Biochemist: Which surface does the binder cover on our target, a PepSY domain-containing protein from Cyanobacteriota?

The target sequence is: MVTLVVCLVCVHSAPAHAQTTLSSDSRVQLKGIGPVRVGMTVNEAKQAAGVPLVRVENAYGEEGDACYSLSAQGVPGLGFMVTDGRIARVEVGRESSIKTLSGAGIGSTEAQIQQLYPGQIVSTPHEYFDGGKYLTFIPKDEADKTFRVIFETDKGRVIEYRAGKLPEVQYIEGCA

The starting minibinder, 66 residues long, is: RPPTLADLYRRLKKVAKEREAAGDDVSEIESVLGAARSYRANRWRAGVRGPEEMMRELEEALARVQ

Here is the predicted structure of the unmutated complex.
């Protein structure tokens, strides 16, 4: 019992060689995905990712270099919001098979999200989808209080989600 | 600050509800609302409708119902 818990926690910081390339097997965490972390400069993130991070043209609400999006080339449905030159949030869209560390992902039911994060989900109505919701994970630890994971649902299932820092993680219109 | 896509969507949806309650045909308004939902669901994929085009369609639909 004790050895399993301690050793597995240490494994979460596994050697960089095993975790140096973003892929659909990478897992979203509160503060990043694989080798890419919220707060990195764009150059740091590009060096860490192991795949090209390419600026998304014509992104809704883009504000020059102050706010824009990156796409992870070769990793379907994975992107990032950049504000003031730094990664602000991880974005996972409909095409993605990427899951959180807890196993939440595209296609998870609202009940599954509640069960994976008991007592830590706030539900609010979706702006566009009747019956859809924003399911917001709020961490308990003080060190994490400025971060969220937000799942957007339609017809009772997650269709996209994001993880990152306040306030950017809450922007339903992206850079707008 | 200029209206966002969500602001325009919300305004047009309100008009659609009011007109439907009055017995009016709202099929054209609902088509634009459906396009906005589809854009929102797919917005970050390369090669789909641009945000300026979607904003313009919403603005035009609102103008037609004035």
């Amino acid at each position: 019992m004790v050895t399993l818990v301690v050793c597995l926690v240490c494994v979460h910081s596994a050697p960089a060689h095993a975790q140096t390339t973003l892929s659909s097997d990478s897992r979203v965490q509160l503060k990043g995905i694989g080798p890419v972390r919220v707060g990195m400069t764009v150059n740091e993130a590009k060096q860490a990712a192991g795949v090209p991070l390419v600026r998304v043209e014509n992104a809704y609400g883009e504000e020059g270099d102050a706010c824009y999006s990156l796409s992870a080339q070769g990793v379907p449905g994975l992107g990032f919001m950049v504000t003031d030159g730094r990664i602000a949030r991880v974005e996972v869209g409909r095409e993605s098979s990427i899951k959180t560390l807890s196993g939440a992902g595209i296609g998870s039911t609202e009940a599954q999200i509640q069960q994976l994060y008991p007592g830590q989900i706030v539900s609010t109505p979706h702006e566009y989808f009747d019956g859809g919701k924003y399911l917001t994970f709020i961490p308990k630890d003080e060190a994490d209080k400025t971060f969220r994971v937000i799942f957007e649902t339609d017809k009772g299932r997650v269709i996209e989600y994001r993880a990152g820092k306040l306030p950017e993680v809450q922007y339903i219109e992206g850079c707008a | 600050r200029p209206p966002t896509l969500a602001d325009l969507y919300r305004r047009l949806k309100k008009v659609a509800k009011e007109r439907e309650a009055a017995g009016d045909d709202v099929s054209e308004i609902e088509s634009v609302l459906g396009a906005a939902r589809s854009y929102r669901a797919n917005r970050w994929r390369a090669g789909v409708r641009g945000p300026e085009e979607m904003m313009r369609e919403l603005e035009e639909a609102l103008a037609r119902v004035q």

Structural biologist: Its three helices cover the target loops bearing Y60, Y128 and I172, plus strand residues E152 and E160. Every structure here is computed, and every verdict on binding is a prediction drawn from the modeled interface, not a measurement.

Biochemist: The substitutions are all in the binder. What does L5→A do in helix 1?

Structural biologist: It is predicted to be harmless but no improvement, so leucine stays. Leucine rests against target Y60 and Y128, which alanine only grazes, suggesting that this packing contributes little.

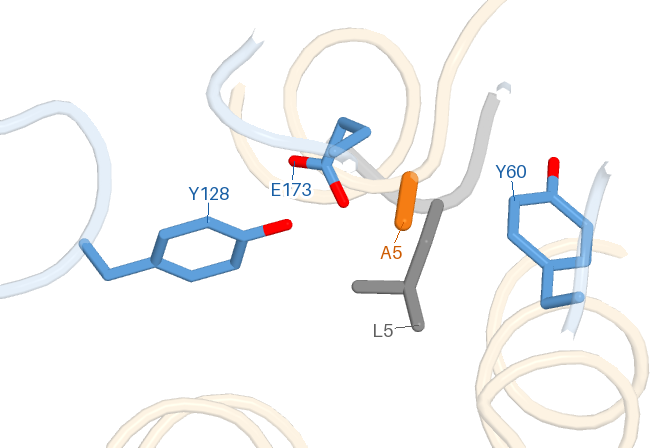
L5→A beside target Y60, Y128 and E173, with the old side chain gray, the new one orange and target residues blue. The close-ups each come from a single predicted structure, whose polar contacts are dashed; the text goes by what most predictions agree on, which may be fewer bonds.

Biochemist: And L5→D together with R37→Q in helix 2?

Structural biologist: The pair underperforms in silico and is dropped. Both original residues lie against target Y128, but the variant cannot be placed reliably, and neither substitution can be blamed alone.

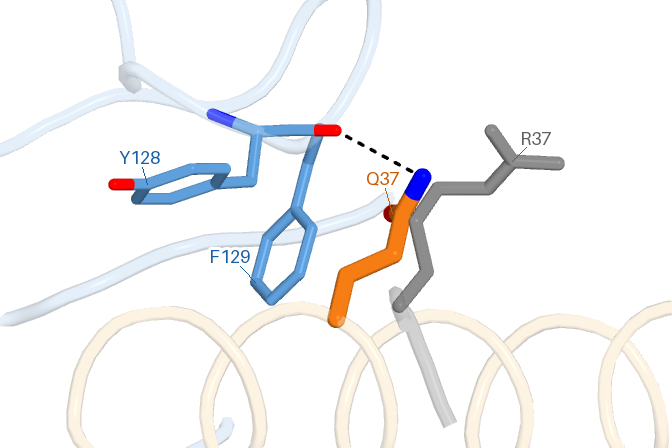
R37→Q near target Y128 and F129.

Biochemist: What about R40→Y in helix 2?

Structural biologist: The calculation favors it, making this the working design. Arginine formed salt bridges with target E152 and E160 but sat near the positive R162. Tyrosine nestles against target H126, Y128 and F129, hydrogen-bonds to E152 and retains the bond to the I172 backbone. A neutral ring probably suits these aromatic neighbors while avoiding charge repulsion.

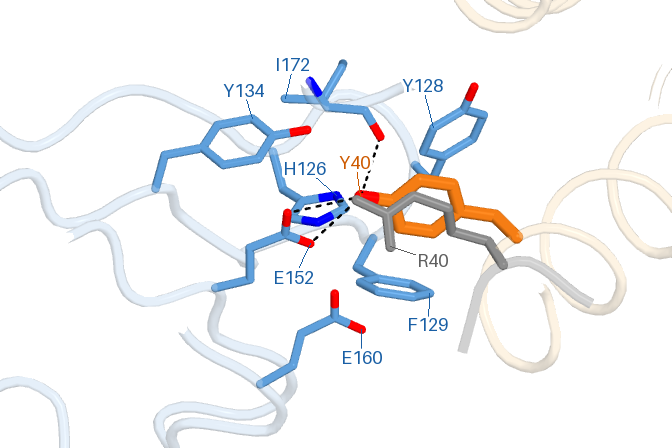
R40→Y among target H126, Y128, F129, E152 and I172.

Biochemist: How does Y9→I fare in helix 1?

Structural biologist: It is expected to hurt badly and is discarded. Tyrosine lay against target Y128, and branched isoleucine may be a poor replacement for its flat ring, though there is no trustworthy pose to confirm that.

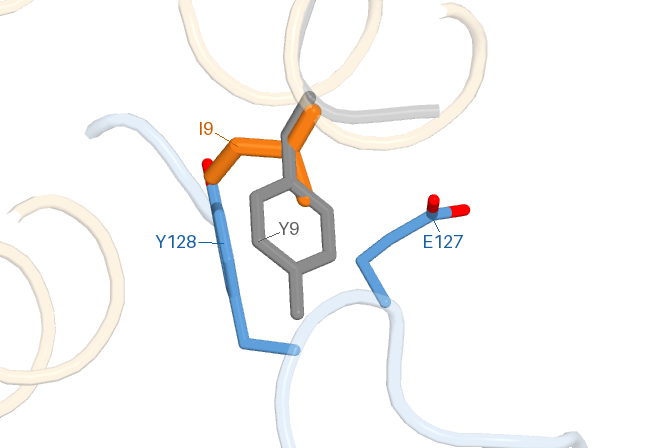
Y9→I, overlaid on the earlier design's pose, beside target E127 and Y128.

Biochemist: And P51→Y in helix 3?

Structural biologist: This step is predicted to be helpful and is kept. Tyrosine preserves proline's contact with target Y60, reaches A176 and hydrogen-bonds to E173. Binder V48 also settles against target A59 and Y60, so broader coverage may explain the gain, although binder Y39 and R43 leave Y60.

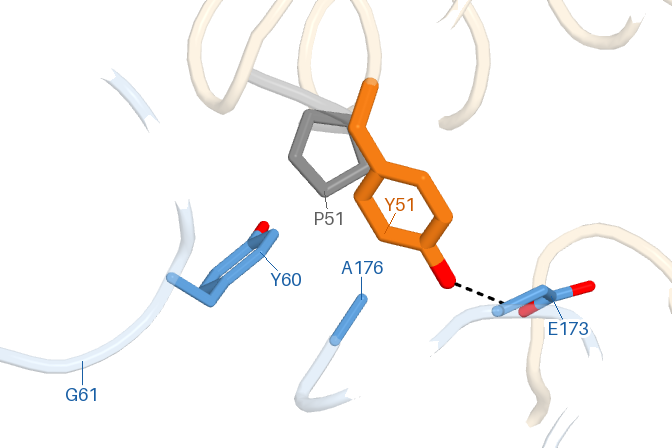
P51→Y with target Y60, E173 and A176.

Biochemist: What happens with A6→L in helix 1 plus W44→R in helix 2?

Structural biologist: Together they outperform the working design in silico, and both carry forward. Leucine extends alanine's packing from target E127 to Y128, I172 and E173. Tryptophan only brushed target E91 and E160, whereas arginine forms a salt bridge with E160. Extra burial, matched charge or both could outweigh the lost hydrogen bond between binder Y51 and target E173.

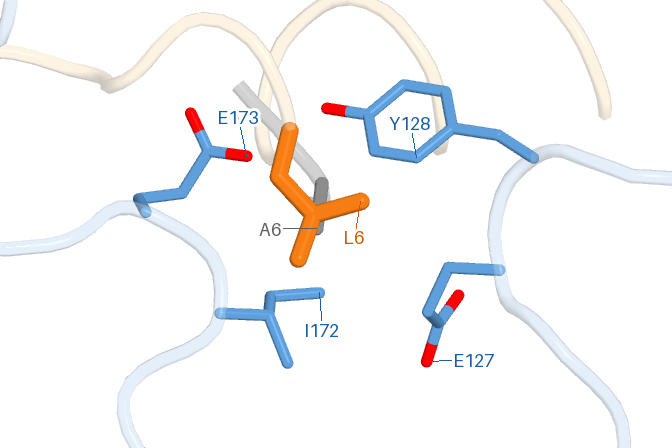
A6→L against target E127, Y128, I172 and E173.

Biochemist: What about Y9→F?

Structural biologist: It is expected to help, and joins the working design. Either ring rests on target Y128, so the benefit of removing the hydroxyl may be indirect. Binder R37 and R45 gain salt bridges to target D130 and E95, respectively, and binder K13 bonds to the target's E127 backbone.

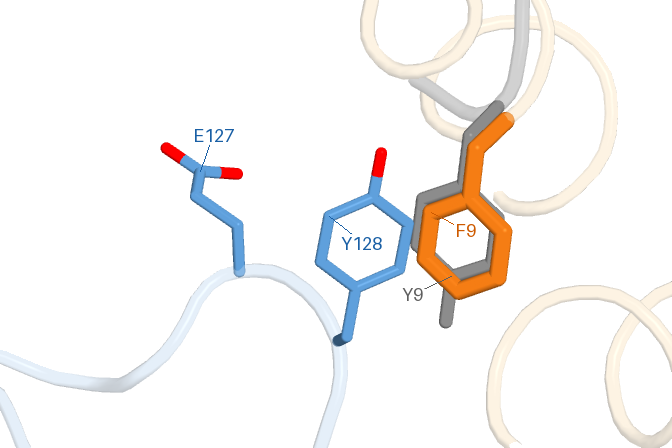
Y9→F beside target E127 and Y128.

Biochemist: And R37→F?

Structural biologist: The calculation strongly disfavors it, so arginine stays. Arginine lies against target Y128, hydrogen-bonds to its backbone and pairs with D130. Phenylalanine can supply neither polar interaction, a plausible cause, although the variant's placement is uncertain.

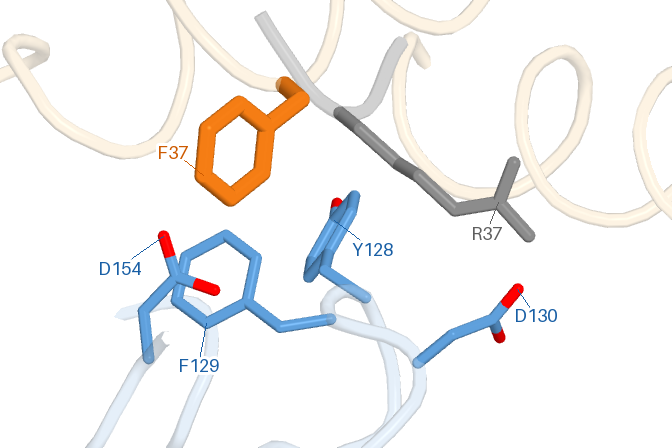
R37→F near target Y128, F129, D130 and D154.

Biochemist: How do R43→Q and R44→S fare together in helix 2?

Structural biologist: They are predicted to be very harmful and are not kept. Both arginines paired with target E160, while glutamine merely skims I172 and serine finds no lasting partner. Binder Y40 also loses its packing against target I172. Removing positive charge beside an acidic strand probably matters, but each substitution's share is unknown.

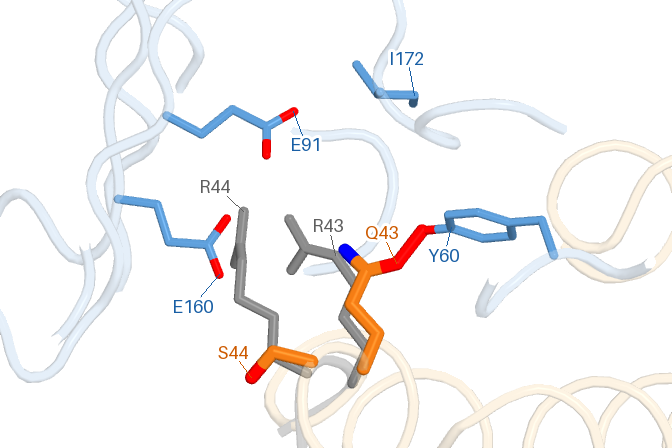
R43→Q and R44→S with target Y60, E91, E160 and I172.

Biochemist: What about R10→K in helix 1 with Y39→F in helix 2?

Structural biologist: This step is favored by the calculation, and both are adopted. Their own contacts don't explain it: lysine gives up arginine's salt bridge to target E127, and neither ring at 39 consistently touches the target. Elsewhere, binder K13 trades the E127 backbone for target D130, while binder Y40 and V48 gain hydrogen bonds to the target backbone at I172 and N58.

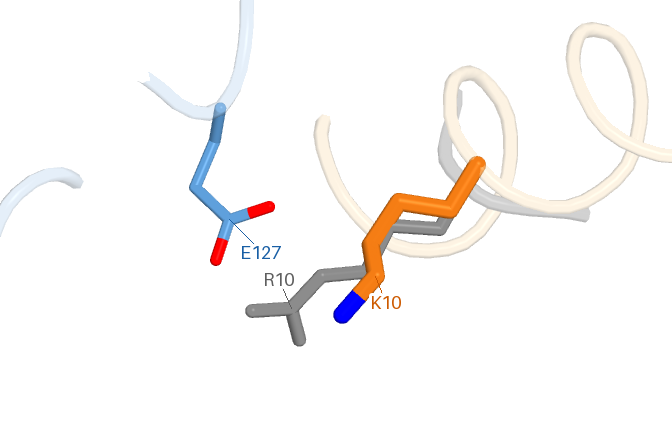
R10→K beside target E127.

Biochemist: What does L5→F do?

Structural biologist: It underperforms in silico, so leucine remains. Phenylalanine keeps the contact with target Y128 and adds Y60, but binder Y40 loses its hydrogen bond to target I172. The bulkier ring may shift how the binder sits.

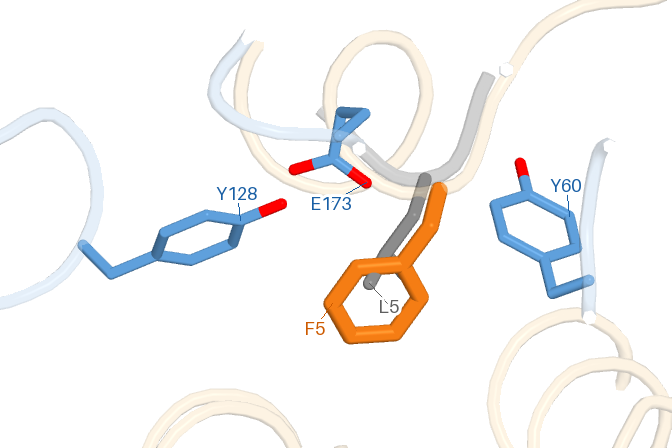
L5→F with target Y60, Y128 and E173.

Biochemist: And R44→K?

Structural biologist: It is predicted to be neutral, and arginine is retained. In the working design, R44 now pairs with target E91, and lysine does the same. That suggests either positive side chain can serve here.

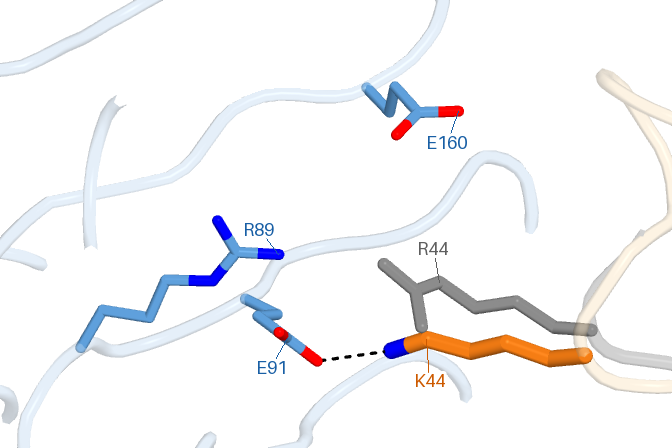
R44→K near target R89, E91 and E160.

Biochemist: How does F9→L compare?

Structural biologist: It is expected to hurt and is set aside. Leucine still touches target Y128, but binder K13 loses its salt bridge to D130, and binder Y40 its bond to I172. Taken with the isoleucine result, this suggests that an aromatic ring seats better against the loop.

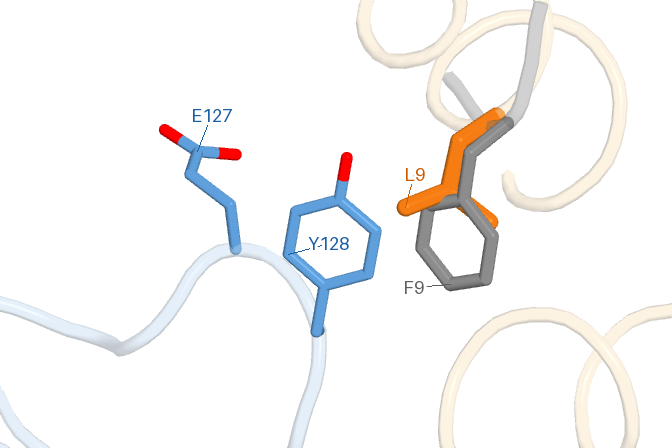
F9→L beside target E127 and Y128.

Biochemist: What about Y40→S?

Structural biologist: That is heavily disfavored by the calculation, so tyrosine stays. Serine touches target Y128 but gives up packing with H126 and F129 and hydrogen bonds to E152 and I172. It seems too short to fill the space or deliver its hydroxyl to those partners.

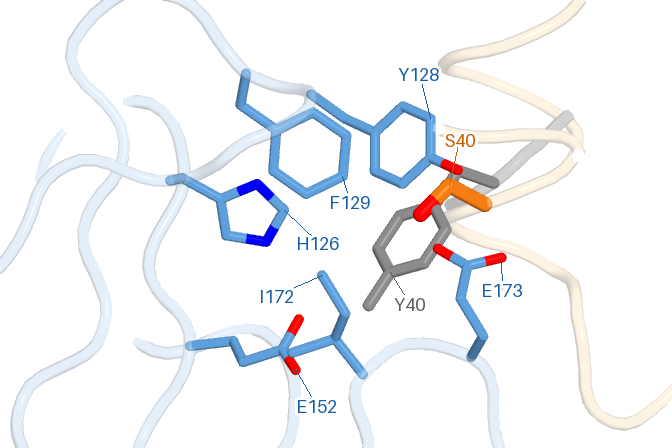
Y40→S among target H126, Y128, F129, E152 and I172.

Biochemist: And M55→L in helix 3?

Structural biologist: It performs about equally in silico, so methionine remains. Leucine sits against target Y60, which methionine hardly reaches, but that closer hydrophobic contact brings no evident benefit.

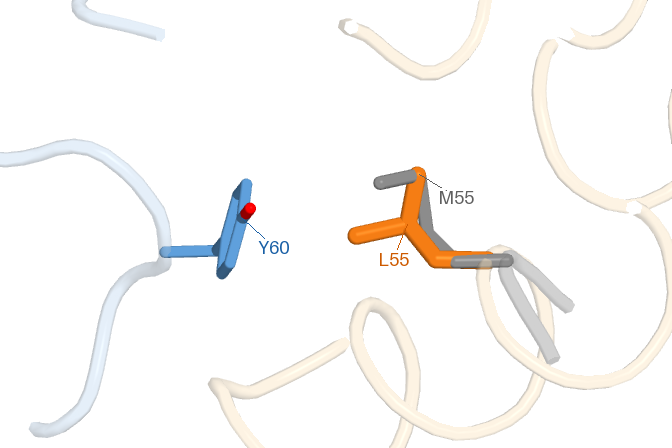
M55→L beside target Y60.

Biochemist: What happens with L5→P?

Structural biologist: It is expected neither to help nor to hurt, and is not adopted. Leucine's packing against target Y128 dwindles to a light touch, and proline is probably tolerated because the helix is just beginning. Binder Y40 loses its bond to target I172 here too, so that loss alone is unlikely to explain the earlier setbacks.

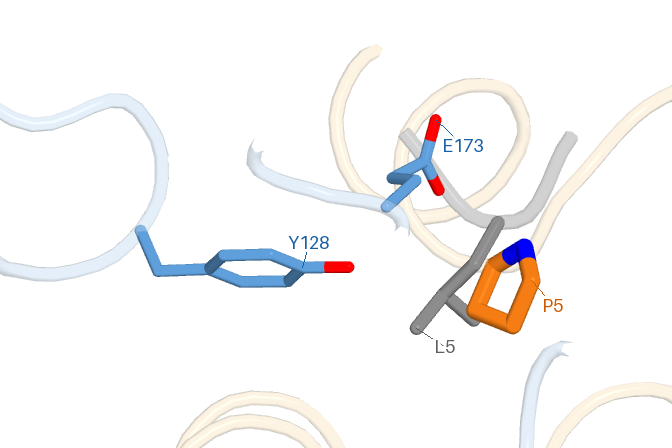
L5→P near target Y128 and E173.

Biochemist: And R37→Y?

Structural biologist: It underperforms by a wide margin in silico and is rejected. Tyrosine keeps contact with target F129 and hydrogen-bonds to D154, but loses Y128 and the salt bridge to D130. As with phenylalanine, a neutral ring appears unable to replace arginine's hold on this loop.

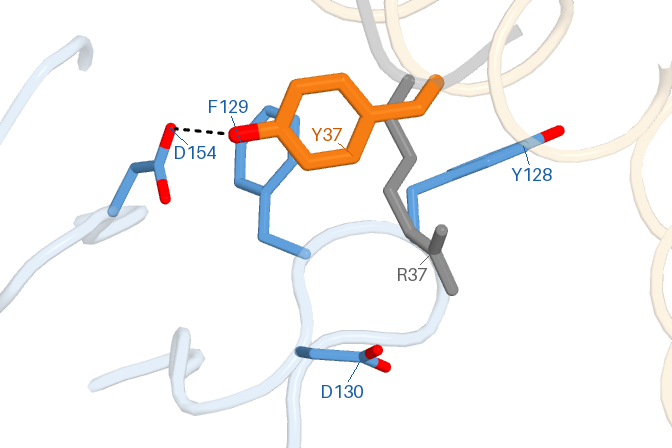
R37→Y with target Y128, F129, D130 and D154.

Biochemist: Which design comes out best overall?

Structural biologist: The one carrying A6→L, Y9→F, R10→K, Y39→F, R40→Y, W44→R and P51→Y. It far outperforms the starting design in silico, with a confidently modeled interface.

Its sequence is: RPPTLLDLFKRLKKVAKEREAAGDDVSEIESVLGAARSFYANRRRAGVRGYEEMMRELEEALARVQ

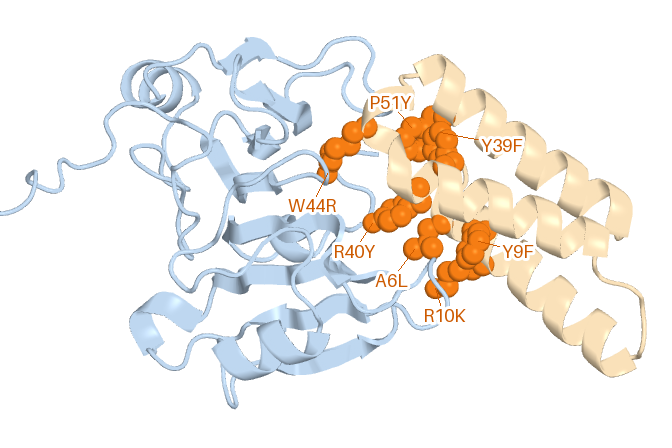
The whole final complex, with the target pale blue, the binder pale orange and side chains that differ from the start as orange spheres.

Biochemist: So what does this target want from a binder?

Structural biologist: The predictions favor a close fit around the target loop from H126 to D130. On the binder, that means tyrosine at 40 for aromatic packing and hydrogen bonding, phenylalanine at 9 against target Y128, and arginine at 37 to reach D130. Tyrosine at 51 covers the target's Y60 loop.

They also favor leucine at binder position 6 and positive charges at 43 and 44, facing target E160 and E91, though that evidence comes from paired substitutions. Lysine serves about as well as arginine at 44. Position 5 tolerates alanine or proline, and 55 tolerates leucine.

The choices predicted to weaken binding are aromatic rings at 37, branched aliphatic residues at 9, serine at 40, phenylalanine at 5, and neutralizing 43 and 44 together.